# Substitutions in a minibinder against a bacterial SCP2 domain-containing protein

The target is an SCP2 domain-containing protein from bacteria.

Target sequence: MAILFGSQEWVDALKKVLETSQPYKEAAKKWEGDLYIIVEPDASYKNRHVLYLDLWHGECREARVITDENEKSPKYRIFGPFTNMKQILDKKVDPVQSMMTGRIKVKGDMAQIMKMPRAAVELVNCMTGFETVFPD

Starting binder sequence: SPADAQFNRVIVRGVSYIIGILDRSGAISKGEADRLFRELEAANLEQKKEMLYELYEQFEPVMRRLAQ

A model of the two together, with the target as the first chain:
């Protein structure tokens, strides 16, 4: 059954896929850093989402939708318009190149991300590991 | 493997993008850019990863300025 993008059920499904993805576990086994993924509204999408992932040594220790952005102090903030995020989910644009071009902005240590570029690719692969529906 | 092929494509695009920025910005010579593209073409997956990181570290200030 399709899962609504940006819902708690969506981040729960992602956490389950991350927990069983050997490619992600291997790619991210040295990764230490929680993050917000911030989906900004644009002309085609009116909702704003703040998704929290506690990523640690190839595990996802917590996955939550955040309503108060001050609740957590993540090591990284990954943010951009919905259209740009959707292109990554549809695999039309690479996540690594998206971060380098500024289509997706990063607050945090970009050099650490570039040390583990496969981790970014495999995280996106996990996001496509279940069927997503988008709000009207 | 399909996963390795996907990763290889992503890294090649990323490294190519950085080399292109450095060339167009004048941070490296045309000859050095040509050498780096040839190195990228010959590199295995692990070497490509190392190229991405090393090039990004050298040119992080340039990339940051271009994002402003």
């Amino acid at each position: 059954m399709a899962i609504l993008f940006g819902s708690q059920e969506w981040v729960d499904a992602l956490k389950k896929v991350l927990e069983t993805s050997q490619p992600y576990k291997e790619a991210a086994k040295k990764w230490e850093g929680d993050l917000y993924i911030i989906v900004e509204p644009d002309a085609s999408y009116k909702n704003r989402h703040v998704l929290y992932l506690d990523l640690w040594h190839g595990e996802c220790r917590e996955a939550r939708v955040i309503t108060d952005e001050n609740e957590k102090s993540p090591k990284y903030r990954i943010f951009g318009p919905f259209t740009n995020m959707k292109q990554i989910l549809d695999k039309k644009v690479d996540p690594v190149q998206s971060m380098m071009t500024g289509r997706i902005k990063v607050k945090g240590d970009m050099a650490q991300i570039m040390k583990m570029p496969r981790a970014a690719v495999e995280l996106v692969n996990c996001m496509t590991g279940f069927e997503t529906v988008f709000p009207d | 493997s399909p996963a390795d092929a996907q990763f290889n494509r992503v890294i090649v695009r990323g490294v190519s993008y950085i080399i292109g920025i450095l060339d167009r910005s004048g941070a490296i010579s045309k000859g050095e850019a040509d050498r780096l593209f040839r190195e990228l073409e010959a590199a295995n997956l692990e070497q490509k990863k190392e190229m991405l990181y090393e090039l990004y570290e050298q040119f992080e200030p340039v990339m940051r300025r271009l994002a402003q």

All structures and binding outcomes below are computed, and none has been measured.

## Glutamine 6 to asparagine, phenylalanine 7 to valine, arginine 13 to histidine, methionine 63 to isoleucine

Binder Gln6 contacts target Val121 and Asn125, Phe7 lies against target Pro117 and Arg118, and Arg13 forms a salt bridge with target Asp94. Met63 has no steady contact. Swapping in these substitutions leaves a weaker predicted binder than the start. No reliable pose emerges, perhaps because shorter side chains lose reach and histidine is mostly uncharged.

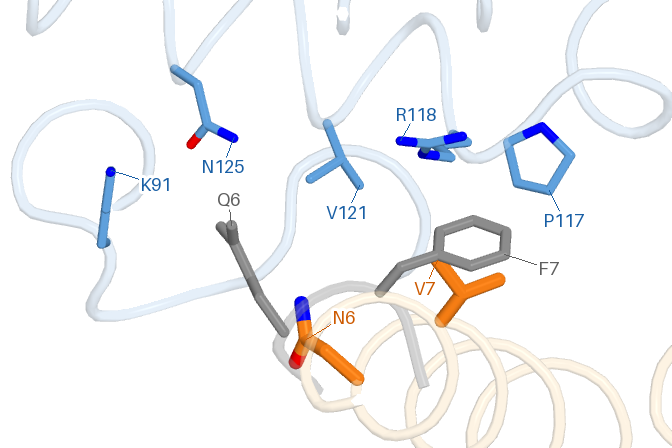
Phenylalanine 7 to valine and glutamine 6 to asparagine (old gray, new orange), with target Pro117, Arg118, Val121 and Asn125 (blue). In every panel, a dashed line is a polar contact in that particular model; some don't hold up in repeat predictions, and the text doesn't count them.

## Aspartate 4 to phenylalanine, tyrosine 53 to glutamine, glutamate 57 to isoleucine, methionine 63 to leucine

Binder Asp4 pairs with target Arg118, and Tyr53 covers target Ala111, Met114 and Lys115, while Glu57 and Met63 make little contact. This variant shows a loss in predicted affinity. Its placement is uncertain, plausibly through losing both a salt bridge and aromatic packing.

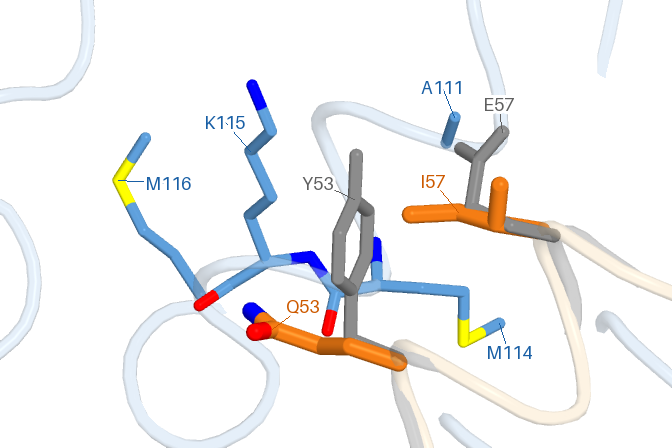
Tyrosine 53 to glutamine and glutamate 57 to isoleucine on the earlier pose, with target Ala111, Met114 and Lys115.

## Phenylalanine 7 to isoleucine, arginine 13 to tyrosine

On the binder's first helix, Phe7 meets target Pro117 and Arg118, and Arg13 meets target Asp94. With both replaced, the binder is predicted to underperform the start. Its pose is unresolved, possibly because tyrosine cannot replace arginine's charge.

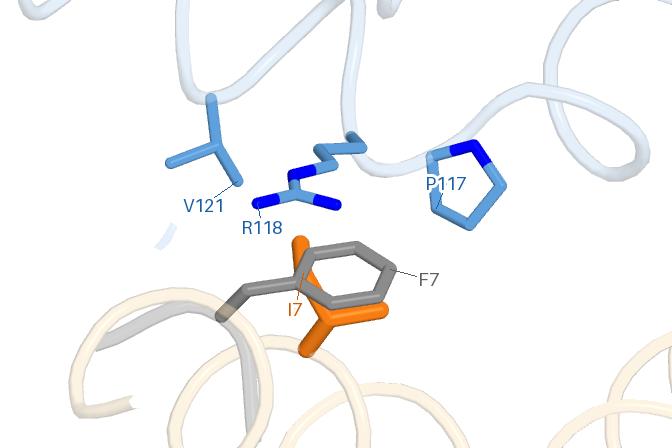
Phenylalanine 7 to isoleucine, with target Pro117, Arg118 and Val121.

## Leucine 45 to glutamate, tyrosine 56 to valine

On the binder's third helix, Leu45 grazes target Arg118, and Tyr56 rests on target Met110 and Met114. These substitutions weaken predicted binding. No dependable pose results, and valine may be too short to reach the methionines.

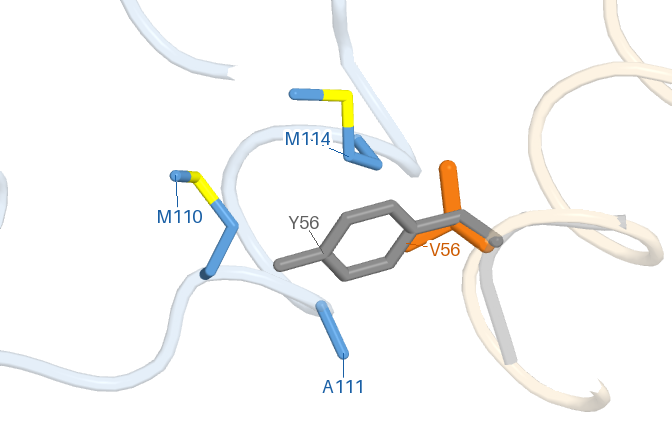
Tyrosine 56 to valine on the earlier pose, with target Met110 and Met114.

## Tyrosine 53 to arginine, tyrosine 56 to valine

These binder tyrosines together cover target Met110, Ala111, Met114 and Lys115. The variant loses computed affinity. It cannot be placed reliably, which suggests that this largely nonpolar patch suits broad rings.

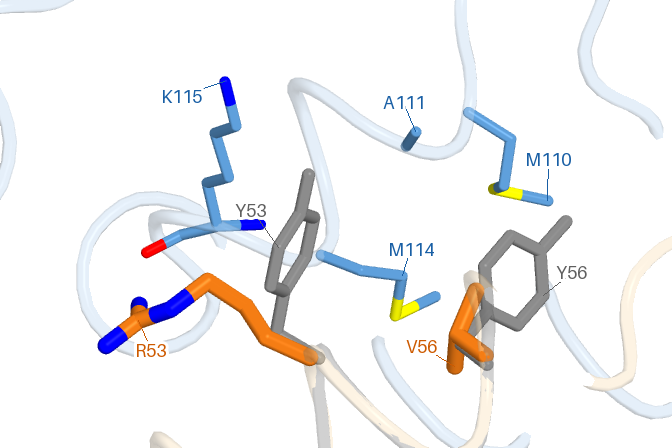
Tyrosine 53 to arginine and tyrosine 56 to valine on the earlier pose, with target Met110, Met114 and Lys115.

## Glutamine 6 to methionine, tyrosine 17 to tryptophan

Binder Gln6 touches target Val121 and hydrogen-bonds to Asn125, while Tyr17 rests on target Thr101. With both changed, the binder is expected to underperform the start. The pose is uncertain; methionine probably forfeits the hydrogen bond, and tryptophan may fit poorly.

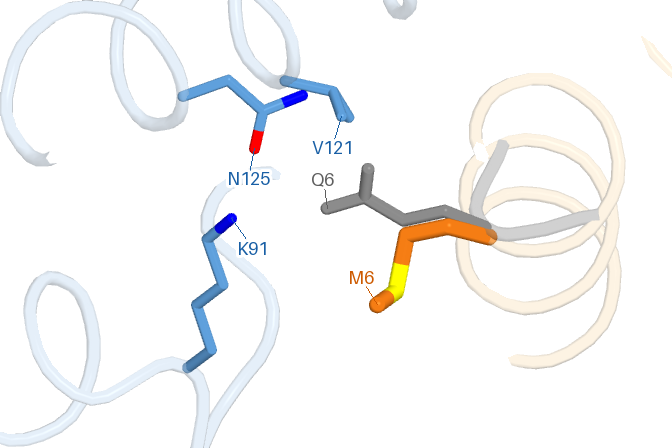
Glutamine 6 to methionine on the earlier pose, with target Val121 and Asn125.

## Phenylalanine 7 to leucine

Binder Phe7 lies against target Pro117 and Arg118. Swapping in leucine gives a far stronger predicted binder, which is carried forward. Leucine touches the same two residues, so the contacts do not explain the gain, though it may fit their surface better.

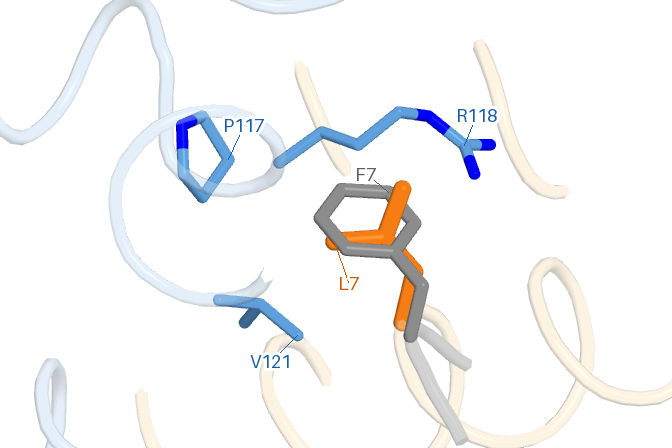
Phenylalanine 7 to leucine, with target Pro117, Arg118 and Val121.

## Tyrosine 53 to leucine

Binder Tyr53 spans target Ala111, Met114 and Lys115. Against the best design so far, this variant shows a large loss in predicted affinity. Leucine keeps the latter two contacts but loses Ala111, suggesting that tyrosine's reach matters.

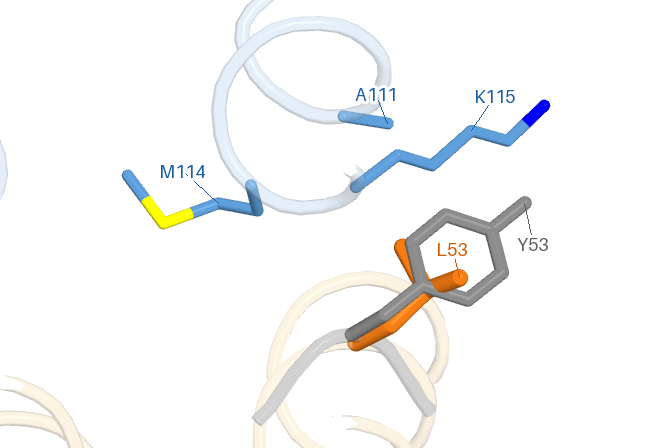
Tyrosine 53 to leucine, with target Ala111, Met114 and Lys115.

## Arginine 13 to methionine, leucine 45 to tyrosine, tyrosine 56 to tryptophan, glutamine 68 to lysine

Binder Arg13 pairs with target Asp94, and Tyr56 covers target Met110, Ala111 and Met114. Binder Leu45 and Gln68 graze target Arg118 and Lys105, respectively. With these replaced, the binder is predicted to fall far below the best design so far. No clear pose forms, perhaps reflecting the missing salt bridge or crowding by larger rings.

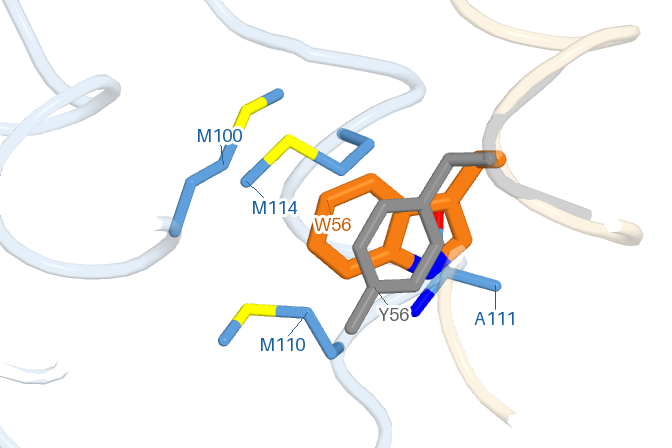
Tyrosine 56 to tryptophan on the earlier pose, with target Met100, Met110 and Met114.

## Arginine 13 to tyrosine, leucine 52 to arginine

Binder Arg13 pairs with target Asp94, and Leu52 sits among target Met100, Met114 and Pro117. These substitutions leave a much weaker predicted binder. Its placement is unreliable, plausibly because one removes a paired charge and the other buries an unpaired one.

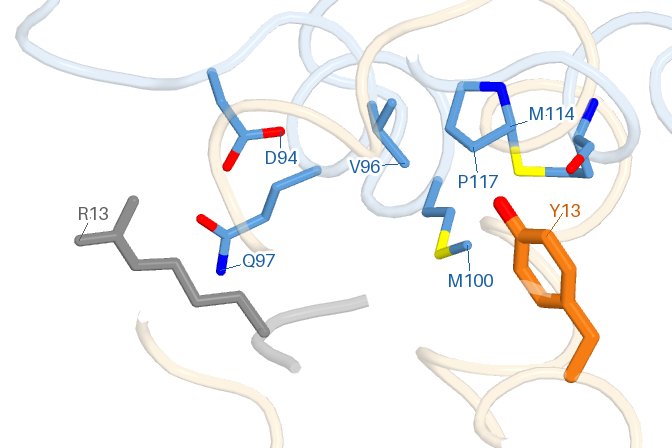
Arginine 13 to tyrosine on the earlier pose, with target Asp94, Val96 and Gln97.

## Glutamate 57 to leucine, glutamine 68 to serine

Binder Glu57 has no steady contact, and the terminal Gln68 brushes target Lys105. This variant gains predicted affinity, and both substitutions are carried forward. Leu57 grazes target Ala111, Ser68 makes no lasting contact, and binder Phe59 replaces Leu52 against target Met100. The third helix may settle differently, but neither substitution can be credited alone.

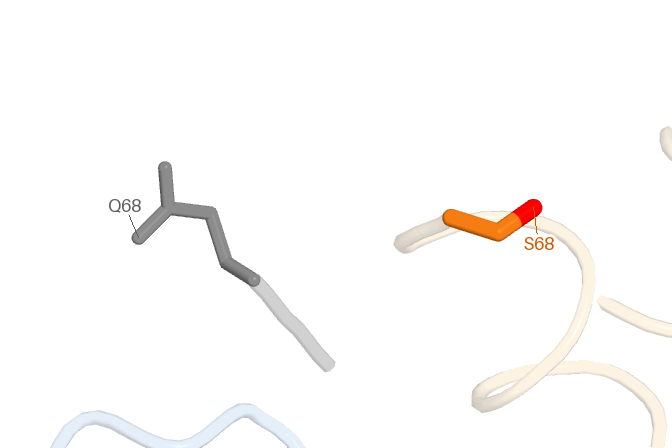
Glutamine 68 to serine, with the old binder laid onto the new pose and no target residue near enough to draw.

## Valine 10 to isoleucine, leucine 52 to glycine

Binder Val10 contacts target Asp94, Val96 and Val121, while Leu52 now meets target Val96 and Pro117. With these substitutions, the modelled binder greatly underperforms the best design so far. Its pose is unresolved; glycine likely leaves a cavity and loosens the helix, and isoleucine may crowd its site.

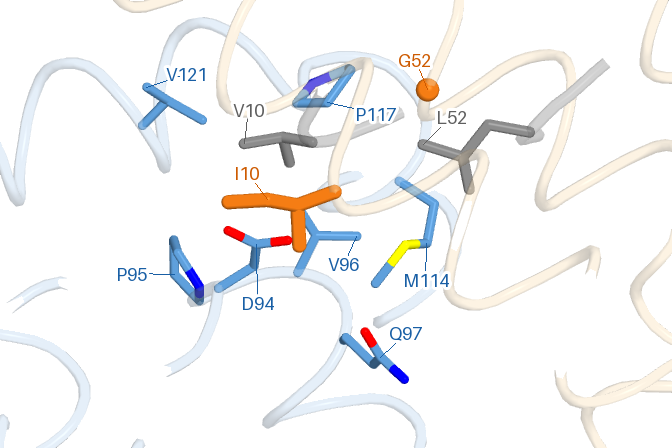
Valine 10 to isoleucine and leucine 52 to glycine on the earlier pose, with target Val96, Pro117 and Val121.

## Leucine 7 to aspartate, leucine 57 to methionine

Binder Leu7 rests on target Pro117 and Arg118, and Leu57 brushes target Ala111. Swapping in this pair greatly weakens predicted binding. No reliable pose remains, and burying aspartate against proline may cost more than any attraction to the arginine repays.

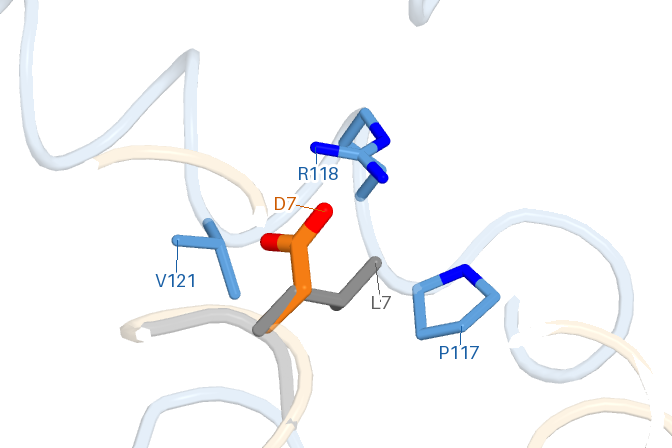
Leucine 7 to aspartate on the earlier pose, with target Pro117 and Arg118.

## Leucine 7 to phenylalanine, tyrosine 17 to isoleucine, leucine 57 to alanine, phenylalanine 59 to proline

Binder Leu7 meets target Pro117 and Arg118, and Tyr17 covers target Gln97, Met100 and Thr101. Binder Leu57 grazes target Ala111, and Phe59 touches target Met100. The variant shows a large loss in computed affinity. Its placement is uncertain, probably because it undoes the favorable leucine substitution at position 7 and puts proline in a helix.

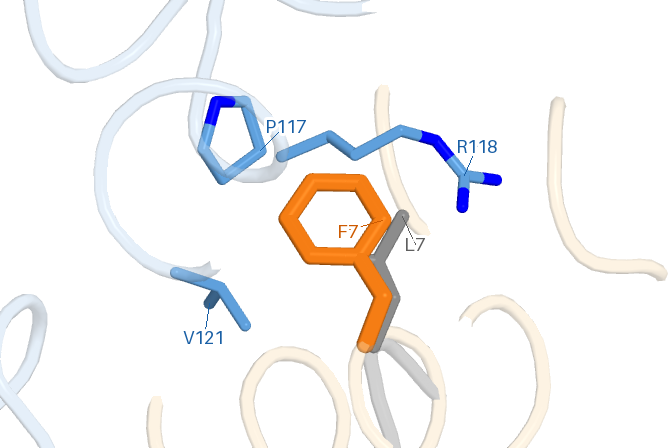
Leucine 7 to phenylalanine on the earlier pose, with target Pro117 and Arg118.

## Leucine 7 to glutamine, tyrosine 53 to histidine

Binder Leu7 contacts target Pro117 and Arg118, and Tyr53 contacts target Ala111 and Lys115. With both replaced, the binder is predicted to trail the best design so far by a wide margin. No pose is dependable, and both more polar side chains may pack less well.

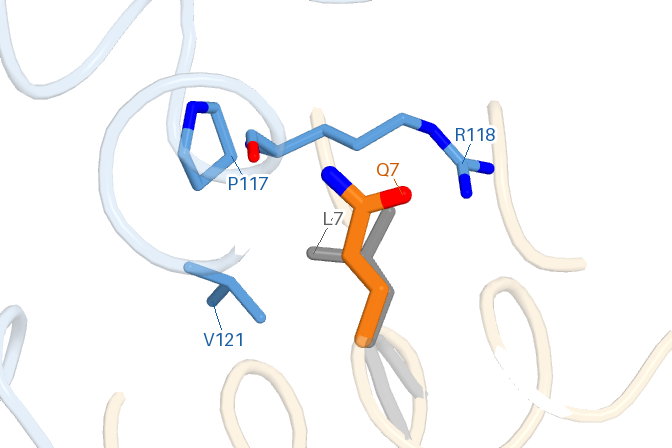
Leucine 7 to glutamine on the earlier pose, with target Pro117 and Arg118.

## Leucine 7 to tyrosine, isoleucine 18 to glutamine, lysine 49 to arginine, serine 68 to glutamine

Binder Leu7 lies against target Pro117 and Arg118, and Ile18 against target Met100. Binder Lys49 grazes target Pro117, while Ser68 has no steady partner. These substitutions give a stronger predicted binder and are kept.

Tyr7 and Gln18 retain their predecessors' partners, and Gln68 stays free. Arg49 rests on target Pro117 and hydrogen-bonds to the backbone of target Lys115. The backbone of binder Ala3 gains a hydrogen bond to target Arg118, and Leu52 regains target Met100, while binder Gln6 and Tyr17 lose target Val121 and Met100, respectively. The added hydrogen bonds may explain the gain, although no substitution is isolated.

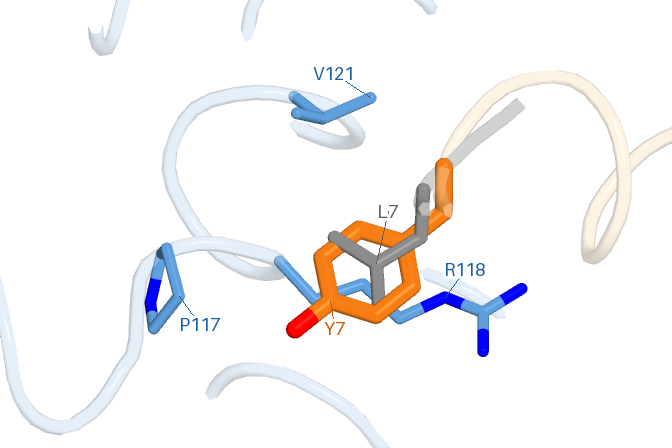
Leucine 7 to tyrosine, with target Pro117, Arg118 and Val121.

## The final design and what the target favors

This last variant is the best overall and is predicted to bind far better than the start, with a confidently modelled interface. It differs from the start at Tyr7, Gln18, Arg49 and Leu57.

Final binder sequence: SPADAQYNRVIVRGVSYQIGILDRSGAISKGEADRLFRELEAANLEQKREMLYELYLQFEPVMRRLAQ

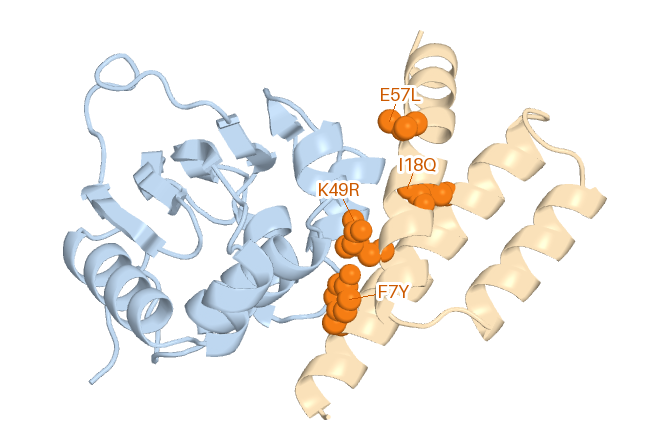
The final complex, with the target pale blue, the binder pale orange and side chains that differ from the start as orange spheres.

The predictions favor a largely nonpolar face built from the binder's first and third helices. Binder Val10, Ile11, Leu52, Tyr56 and Phe59 cover target Val96, Pro117, Val121 and methionines 100, 110 and 114, with binder Tyr17 alongside on target Gln97 and Thr101. The clearest preferences, from single substitutions, are tyrosine over leucine at binder position 53 and leucine over phenylalanine at position 7. Tyrosine also serves at 7 in combination, so rings are not excluded there.

Around this face, the favored design keeps salt bridges from binder Asp4 and Arg13 to target Arg118 and Asp94, and hydrogen bonds from binder Gln6 and Arg49 to target Asn125 and the Lys115 backbone.

On the weaker evidence of combined substitutions, the predictions disfavor removing those salt bridges, placing aspartate or glutamine at binder position 7, replacing Tyr17 or Tyr56, putting arginine or glycine at 52, and introducing proline into the third helix.